Side-chain replacements in a nanobody designed against a RelE/ParE family toxin

The target is a bacterial RelE/ParE family toxin of a type II toxin-antitoxin system: MSAVDHYAATAGPRVAAGFVDALEAALRHIGQHPRSGSPRFGQELDLPGLRCWGLKRYPYLAFYIEREDHIDLWRVLHSKQDIPAWLQGLAD

The starting binder is a nanobody (VHH): EVQLVESGGGLVQPGGSLTLSCAASGFTFFLLVMAWYRQAPGKKRELVAGITFFGSTKYMDSVKGRFTISRDNAKNSVYLQMNSLRAEDTAVYYCATSRKISPDPFRESYIDLWGQGTLVTVSS

The predicted pose of the binder on its target:
């Protein structure tokens, strides 16, 4: 999962640039509309506040938690991975 | 285990240059912000420069035009190029990181992890 985030960031130059742009757009959206993300995984895993938002044109999800005055970005994971398994290993 | 390891500190003459490096390893969260802070003896720790994963930067006024922050996302590393060094730049320099999305992402209270620091001494 750390390795998955690394692969997403280090894919070939043009793919990497497009992914970075998509991630930036996703994080901008999350910052502006934090409650628009899906709570599905948070509910399934009993991780209160966990939401995710999909990257445009890439099969990746940004997982985050809204806090009182900021948003914690946890992970960026490929949508075809065993998401519950990866997130349970990272829960506080 | 999660670590930030600084290197590149040392003794340099006024007007000289130095490059600080910080390598991040063992992370369980996304390194959205990386930054350099410094603390001189008897003074408060202060932000020197910060950079987001996407390349947006912030500099303290006294270092603008002299220092340049950069990062290599593939290596999870951040660098501080320090030029035209002055005695006032003498301090322990700390690498720092944050996972926080915020309108003011470089707030010290948002830092999730700190390195142990590297000493920069500019001889008088």
């Amino acid at each position: 999962m750390s390795a998955v985030d690394h692969y997403a960031a280090t894919a070939g130059p043009r793919v990497a640039a497009g992914f970075v742009d998509a991630l930036e757009a996703a994080l901008r959206h999350i910052g502006q509309h934090p409650r628009s993300g899906s709570p599905r995984f948070g509910q399934e895993l009993d991780l209160p506040g966990l939401r995710c938002w999909g990257l445009k044109r890439y099969p990746y999800l940004a997982f985050y938690i809204e806090r009182e005055d900021h948003i914690d970005l946890w992970r960026v994971l490929h949508s075809k991975q065993d998401i519950p398994a990866w997130l349970q290993g990272l829960a506080d | 285990e999660v670590q930030l390891v600084e290197s590149g500190g040392g003794l340099v003459q006024p007007g000289g240059s130095l490059t600080l490096s910080c390598a991040a390893s063992g992370f369980t969260f996304f390194l959205l912000v990386m930054a350099w802070y410094r603390q001189a003896p008897g003074k408060k720790r202060e932000l020197v420069a910060g950079i987001t994963f996407f390349g947006s930067t912030k500099y303290m006024d006294s270092v603008k035009g002299r220092f340049t922050i950069s990062r290599d996302n593939a290596k999870n590393s951040v660098y501080l190029q320090m030029n035209s060094l002055r005695a006032e730049d003498t301090a322990v320099y700390y690498c720092a990181t944050s996972r926080k999305i915020s309108p003011d992402p470089f707030r010290e209270s948002y830092i999730d992890l700190w390195g142990q620091g590297t000493l920069v001494t500019v001889s008088s």

The site combines a target helix bearing Val20, Leu23, Glu24 and Leu27 with a loop and strand running from Asp69 to Val76. Binder Phe30, Leu32, Phe53 and Phe54 initially cover its largely hydrophobic face, while CDR3 pairs with the strand backbone and reaches the loop. Numbering is sequential along each chain and follows no antibody scheme.

All structures and binding effects described here are predicted by computation, and none is measured in the laboratory. Each mutant is made from and compared with the parent, the best design up to that point.

The predicted effect of p.Phe53Leu, in CDR2, on binding is neutral. Phe53 rests against target Val20 and Leu23, whereas leucine only grazes Leu23. A smaller hydrophobic side chain appears adequate here, but the parent keeps phenylalanine.

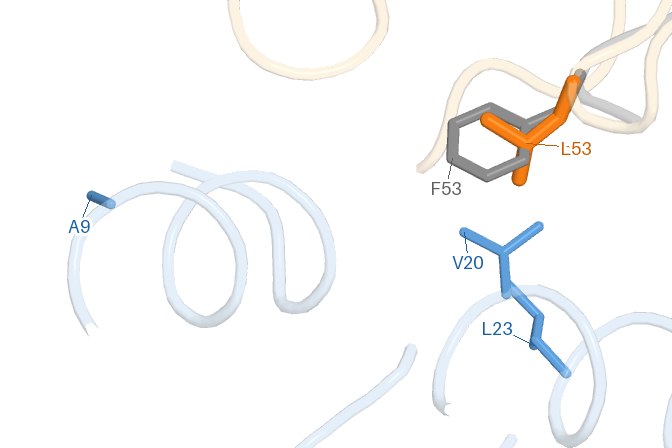
Close-up of p.Phe53Leu with target Ala9, Val20 and Leu23, with the old side chain gray, the new one orange and target residues blue. The close-ups each come from a single predicted structure, whose polar contacts are dashed; the description keeps to bonds found in a majority of the models.

The mutant carrying p.Phe53Arg and, in CDR3, p.Arg107His is predicted to bind more weakly than the parent. Arg53 meets target Leu27 instead of Val20 and Leu23, and His107 loses the salt bridge to target Asp69. The binder shifts, breaking the backbone hydrogen bond between its Arg99 and target Leu73. Either the charge on a hydrophobic patch or the missing salt bridge could be responsible.

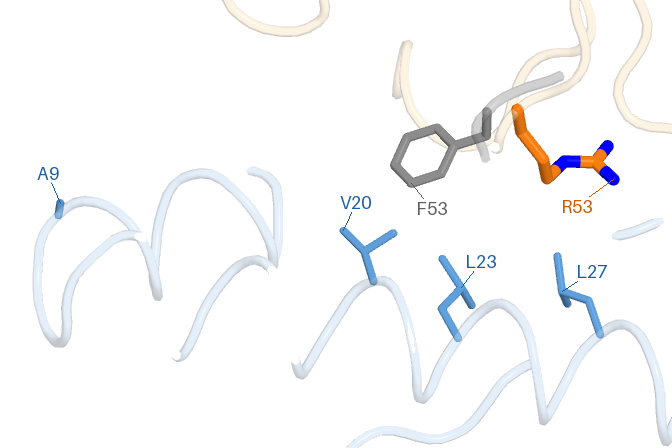
Close-up of p.Phe53Arg with target Val20, Leu23 and Leu27.

The CDR3 mutant p.Tyr110Thr is expected to show weaker binding than the parent. Tyr110 lies against target His70 and hydrogen-bonds to the side chain and backbone of target Asp69. Threonine, presumably too short, makes no lasting contact. Binder Lys100 and Arg107 also lose their salt bridges, although Arg99 gains one with target Asp72.

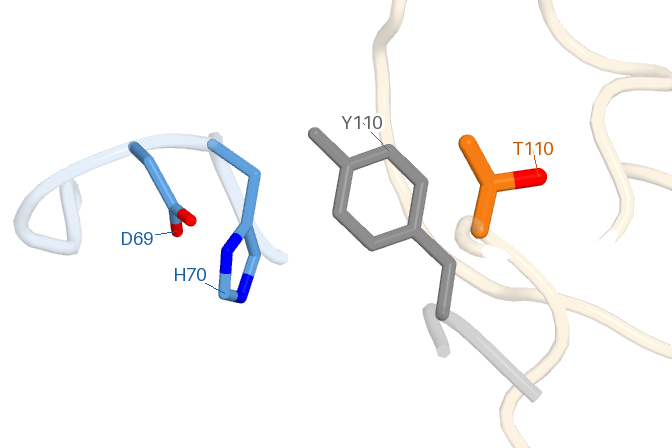
Close-up of p.Tyr110Thr with target Asp69 and His70.

With p.Arg99Lys and p.Tyr110Phe, both in CDR3, the modelled binder probably binds as strongly as the parent, which is retained. Lys99 preserves the backbone hydrogen bond to target Leu73. Phe110 gives up the hydrogen bonds to target Asp69 but still covers His70. Set beside the threonine result, this suggests that the ring matters more than the hydroxyl.

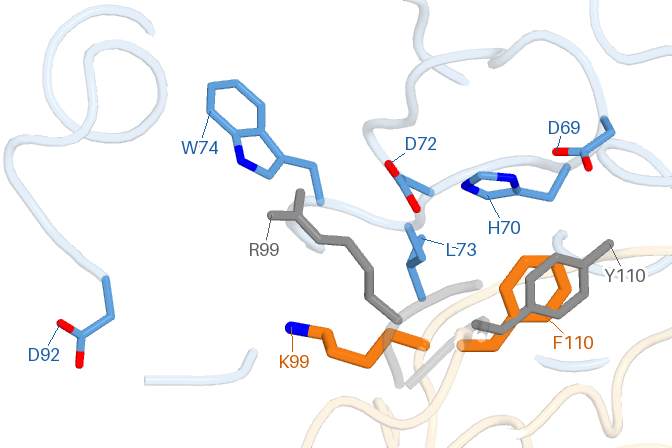
Close-up of p.Arg99Lys and p.Tyr110Phe with target Asp69, His70, Asp72 and Leu73.

The computed effect of p.Phe27Asn with p.Leu32Tyr, both in CDR1, is an improvement in binding over the parent. Phe27 only brushes target Ser2 and Leu32 touches target Leu27, while neither new residue holds a steady contact. The binder repositions, bringing its Phe29 onto target Leu73, Trp74 and Arg75, as Phe30 and Phe53 leave target Leu23 and Arg99 loses its backbone bond. Direct contacts of the new side chains do not explain the gain, and neither replacement can be credited alone. This double mutant becomes the parent.

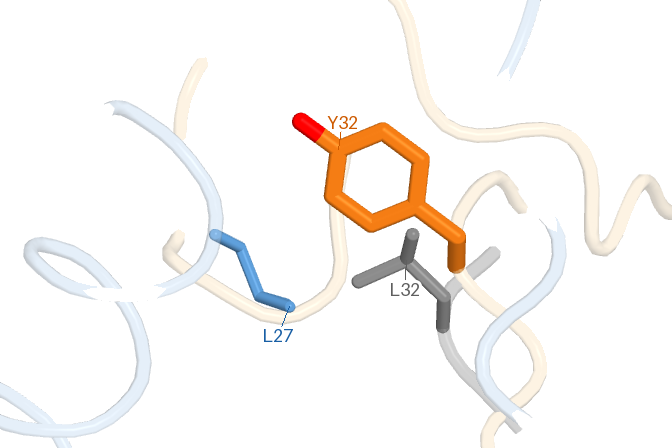
Close-up of p.Leu32Tyr with target Leu27.

By the model's reckoning, the mutant with p.Phe54Leu in CDR2 and p.Tyr110Val is a far weaker binder than the parent. Phe54 spans target Val20, Leu23, Glu24 and Leu27, and Tyr110 hydrogen-bonds to target Asp69. No reliable complex emerges for the mutant. Smaller aliphatic groups may fail to fill the space of the rings, but their separate costs are unknown.

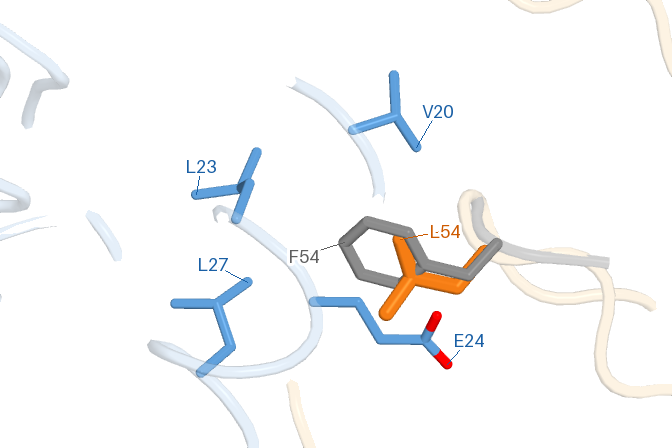
Close-up of p.Phe54Leu, laid onto the parent's pose, with target Val20, Leu23, Glu24 and Leu27.

The predicted effect of p.Phe54Tyr with p.Arg99Lys on binding is negative. Tyr54 leaves target Val20 and Leu23 and hydrogen-bonds to the backbone of target Leu27 and Arg28. In the altered pose, Lys99 bonds to the backbone of target Leu73, but binder Phe29 comes off the strand. Since Lys99 is tolerated in an earlier pairing, suspicion falls on the added hydroxyl, which may draw the ring away from the hydrophobic patch.

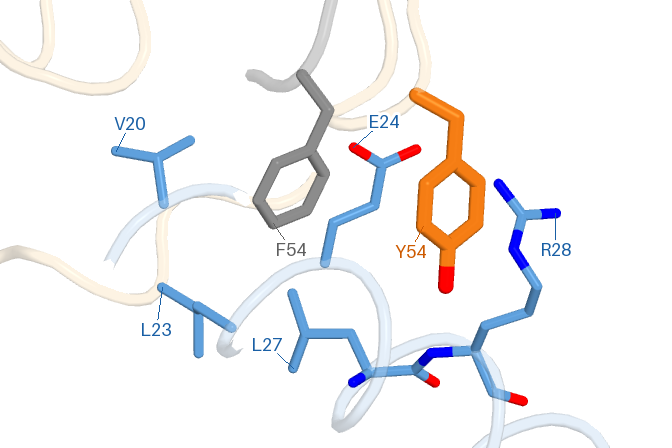
Close-up of p.Phe54Tyr with target Val20, Leu23, Glu24, Leu27 and Arg28.

The CDR3 mutant p.Lys100Gly is computed to bind more weakly than the parent. Lys100 leans on target His70, whereas glycine only skims His70, Ile71 and Asp72. The binder moves, and its Phe29 trades target Leu73 and Arg75 for Leu90. Removing the side chain probably costs packing surface and may loosen the loop.

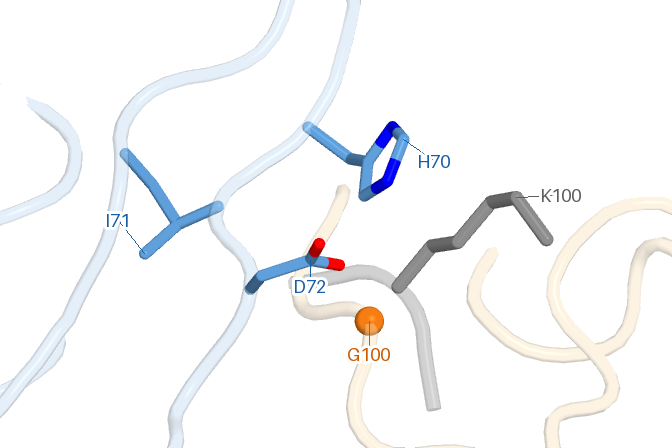
Close-up of p.Lys100Gly with target His70, Ile71 and Asp72.

The mutant combining p.Phe29Leu in CDR1 with p.Phe53Tyr is expected to show much weaker binding than the parent. Phe29 contacts target Ser2, Leu73, Trp74 and Arg75, of which leucine keeps only Arg75. Residue 53 moves from target Val4 to Leu23, and binder Ile101 no longer rests on target Ile71. Poorer coverage of the strand is a plausible cause, though the tyrosine may contribute.

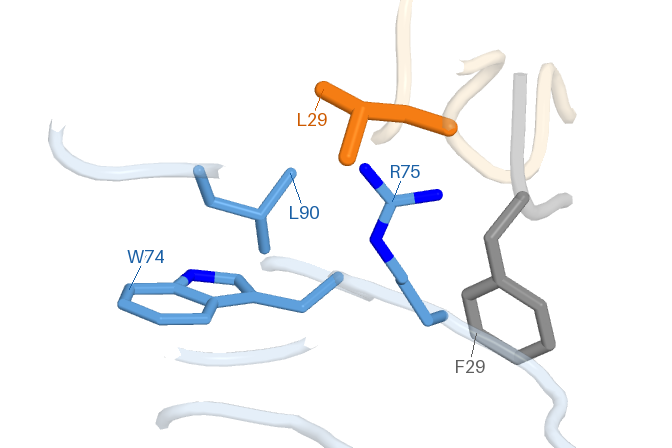
Close-up of p.Phe29Leu, with the parent laid onto the new pose, showing target Trp74, Arg75 and Leu90.

Judged against the parent, the predicted effect of p.Lys100Tyr on binding is an improvement. Where lysine touches only target His70, tyrosine lies across both His70 and Asp72. The pose adjusts, so that binder Asn27 now hydrogen-bonds to target Arg75 and nestles against Trp86 and Leu90, while binder Phe29 releases target Leu73 and Arg75. Together with the glycine result, this suggests that a broad packing surface serves position 100 better than a positive charge, despite the acidic residues nearby. The mutant becomes the parent.

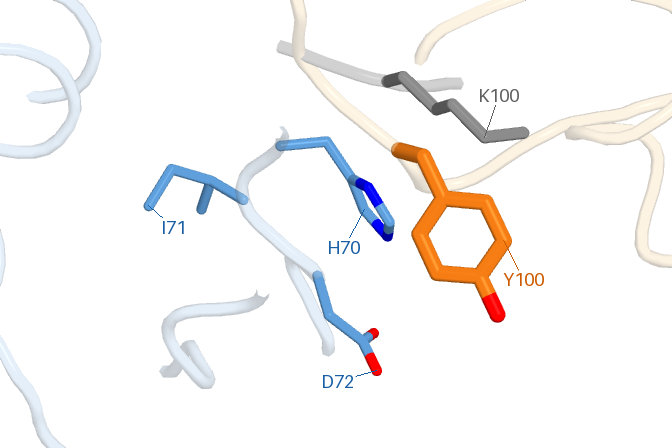
Close-up of p.Lys100Tyr with target His70, Ile71 and Asp72.

As modelled, p.Phe54Pro gives a far weaker binder than the parent. Proline contacts target Glu24 and Arg28 but abandons Val20, Leu23 and Leu27, and the displaced binder loses the contacts of its Asn27 with target Arg75, Trp86 and Leu90. Proline lacks the reach of the phenyl ring and may also distort CDR2.

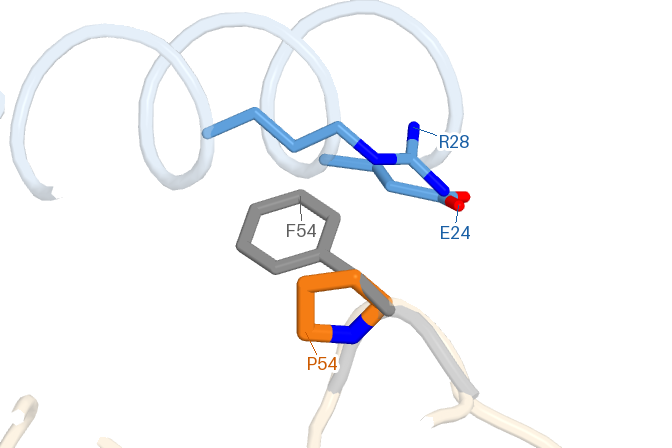
Close-up of p.Phe54Pro, with the parent laid onto the new pose, showing target Glu24 and Arg28.

The computed effect of p.Tyr110Ser on binding is strongly negative. In this parent Tyr110 sits against target His70, and the serine mutant cannot be placed with confidence. As with threonine, a hydroxyl on a short side chain seems no substitute for the ring.

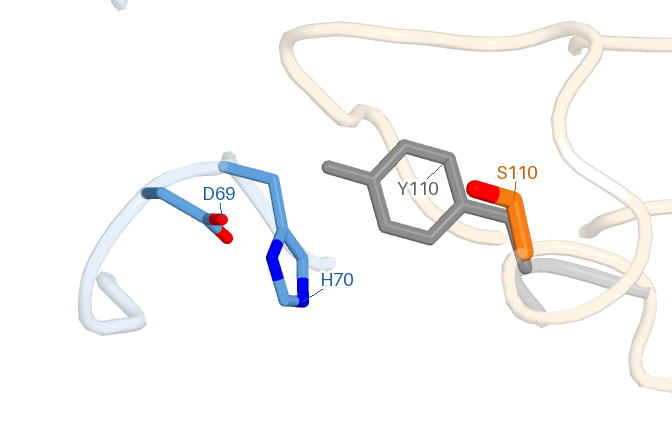
Close-up of p.Tyr110Ser, laid onto the parent's pose, with target Asp69 and His70.

The p.Asn27His mutant is predicted to bind much more weakly than the parent. Asn27 hydrogen-bonds to target Arg75 and the Trp86 backbone while fitting against Trp86 and Leu90. Histidine instead ends up by target Val4 and Asp5, and binder Thr28 and Phe30 lose their backbone hydrogen bonds to the strand. The ring is polar but may be too bulky to reproduce the amide's geometry.

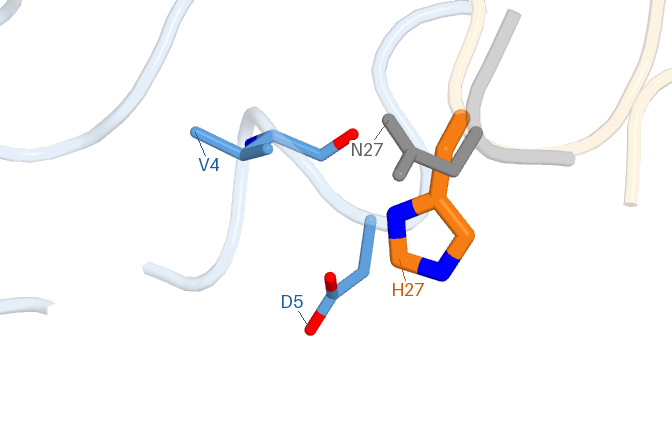
Close-up of p.Asn27His, with the parent laid onto the new pose, showing target Val4 and Asp5.

The p.Phe53Glu mutant is expected to show far weaker binding than the parent. Phe53 covers target Leu23, and with glutamate no dependable arrangement is found. A carboxylate is probably unwelcome on this hydrophobic surface, particularly near target Glu24, which fits the earlier tolerance of leucine.

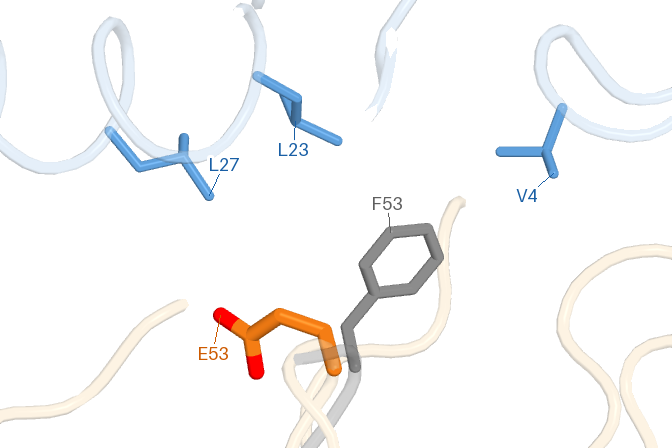
Close-up of p.Phe53Glu, laid onto the parent's pose, with target Val4, Leu23 and Leu27.

With p.Arg99Gly and p.Tyr110Asn, the modelled binder probably binds much less strongly. In the parent, Arg99 forms a salt bridge with target Asp72 and a backbone hydrogen bond with Leu73, while Tyr110 adjoins target His70. The mutant's position is uncertain. Loss of the ring could suffice, as the serine mutant suggests, so the cost of glycine remains unresolved.

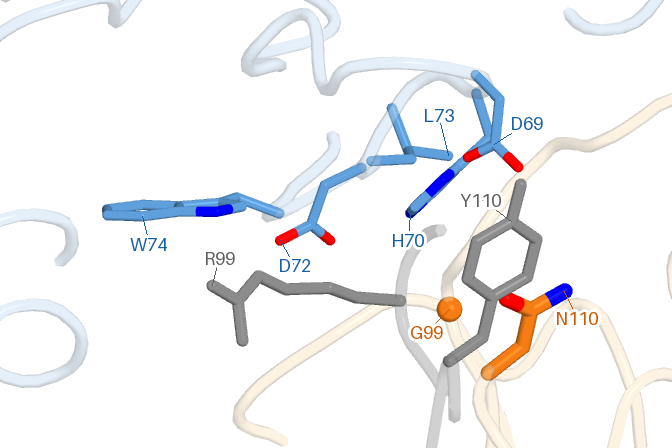
Close-up of p.Arg99Gly and p.Tyr110Asn with target Asp69, His70, Asp72 and Leu73.

Relative to the parent, the predicted effect of p.Asn27Val is a large reduction in binding. The valine side chain cannot supply asparagine's hydrogen bonds to target Arg75 and Trp86, and no trustworthy complex results. Similar size apparently is not enough without the polar amide.

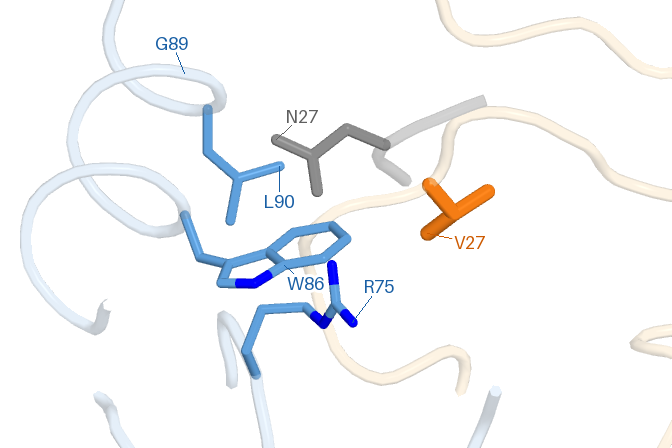
Close-up of p.Asn27Val, laid onto the parent's pose, with target Arg75, Trp86, Gly89 and Leu90.

By the model's estimate, the CDR3 mutant with p.Ile101Val and p.Ser102Arg is a much weaker binder than the parent. Ile101 bridges target Leu27 and Leu73 and pairs with the backbone of Ile71, while Ser102 touches target His70. Valine may underfill the space between helix and strand, or arginine may crowd the loop. With both changed and no reliable structure, these explanations cannot be separated.

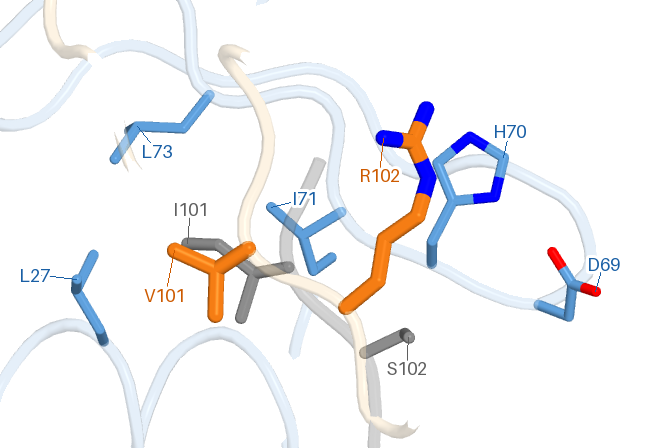
Close-up of p.Ile101Val and p.Ser102Arg, laid onto the parent's pose, with target Leu27, His70, Ile71 and Leu73.

The modelled effect of p.Phe54Asn on binding is sharply negative. Asparagine exchanges the ring's packing along the target helix for a hydrogen bond to the backbone of target Glu24. Binder Phe53 spreads onto target Val20, Glu24 and Leu27, but binder Asn27 loses its packing against target Trp86 and Leu90. The new polar contact seems not to repay the lost hydrophobic burial.

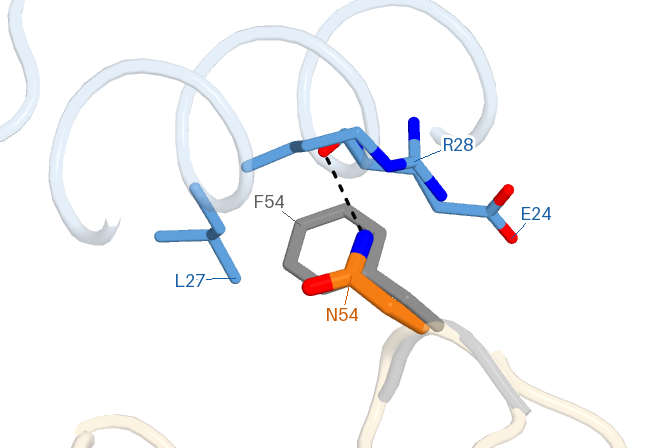
Close-up of p.Phe54Asn, with the parent laid onto the new pose, showing target Glu24, Leu27 and Arg28.

The p.Phe29Glu mutant is computed to bind far more weakly than the parent. Phe29 lies against target Trp74 and Leu90, whereas glutamate reaches only Val76. The binder shifts, and its Asn27 parts from target Arg75, Trp86 and Leu90. A charge probably suits these nonpolar neighbours poorly, and the ring may also help position the rest of CDR1.

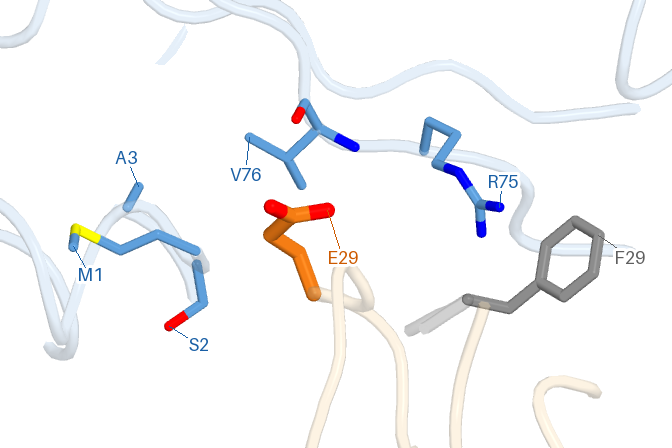
Close-up of p.Phe29Glu, with the parent laid onto the new pose, showing target Ser2, Arg75 and Val76.

The best design overall carries p.Phe27Asn, p.Leu32Tyr and p.Lys100Tyr. It is predicted to bind far better than the starting nanobody, and its interface is modelled with confidence.

Its sequence is: EVQLVESGGGLVQPGGSLTLSCAASGNTFFLYVMAWYRQAPGKKRELVAGITFFGSTKYMDSVKGRFTISRDNAKNSVYLQMNSLRAEDTAVYYCATSRYISPDPFRESYIDLWGQGTLVTVSS

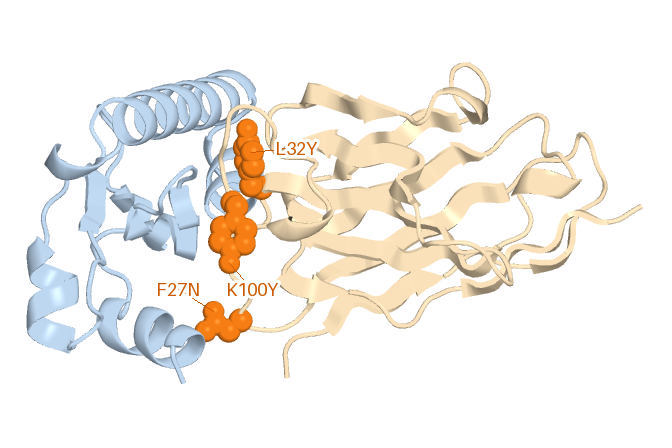
The whole final complex, with the target pale blue, the binder pale orange and the side chains that differ from the start as orange spheres.

The predictions favor a binder that covers the target helix with hydrophobic side chains and pairs with the target strand through its backbone. Binder Phe30, Arg99 and Ile101 supply that pairing, to target Trp74, Leu73 and Ile71 respectively. On the helix, binder position 54 favors phenylalanine, and position 53 a nonpolar residue, with leucine tolerated in the starting design. In CDR1, position 27 favors asparagine for its hydrogen bonds to target Arg75 and Trp86, and position 29 a phenyl ring against target Trp74 and Leu90. Binder Tyr32 has no demonstrated role of its own.

Around target His70, the predictions favor aromatic rings at binder positions 100 and 110. Binder Arg99 and Arg107 add salt bridges to target Asp72 and Asp69, though neither is tested alone. The changes to avoid are negative charge at 29 or 53, proline or a polar residue at 54, histidine or valine at 27, and small residues at 100 or 110.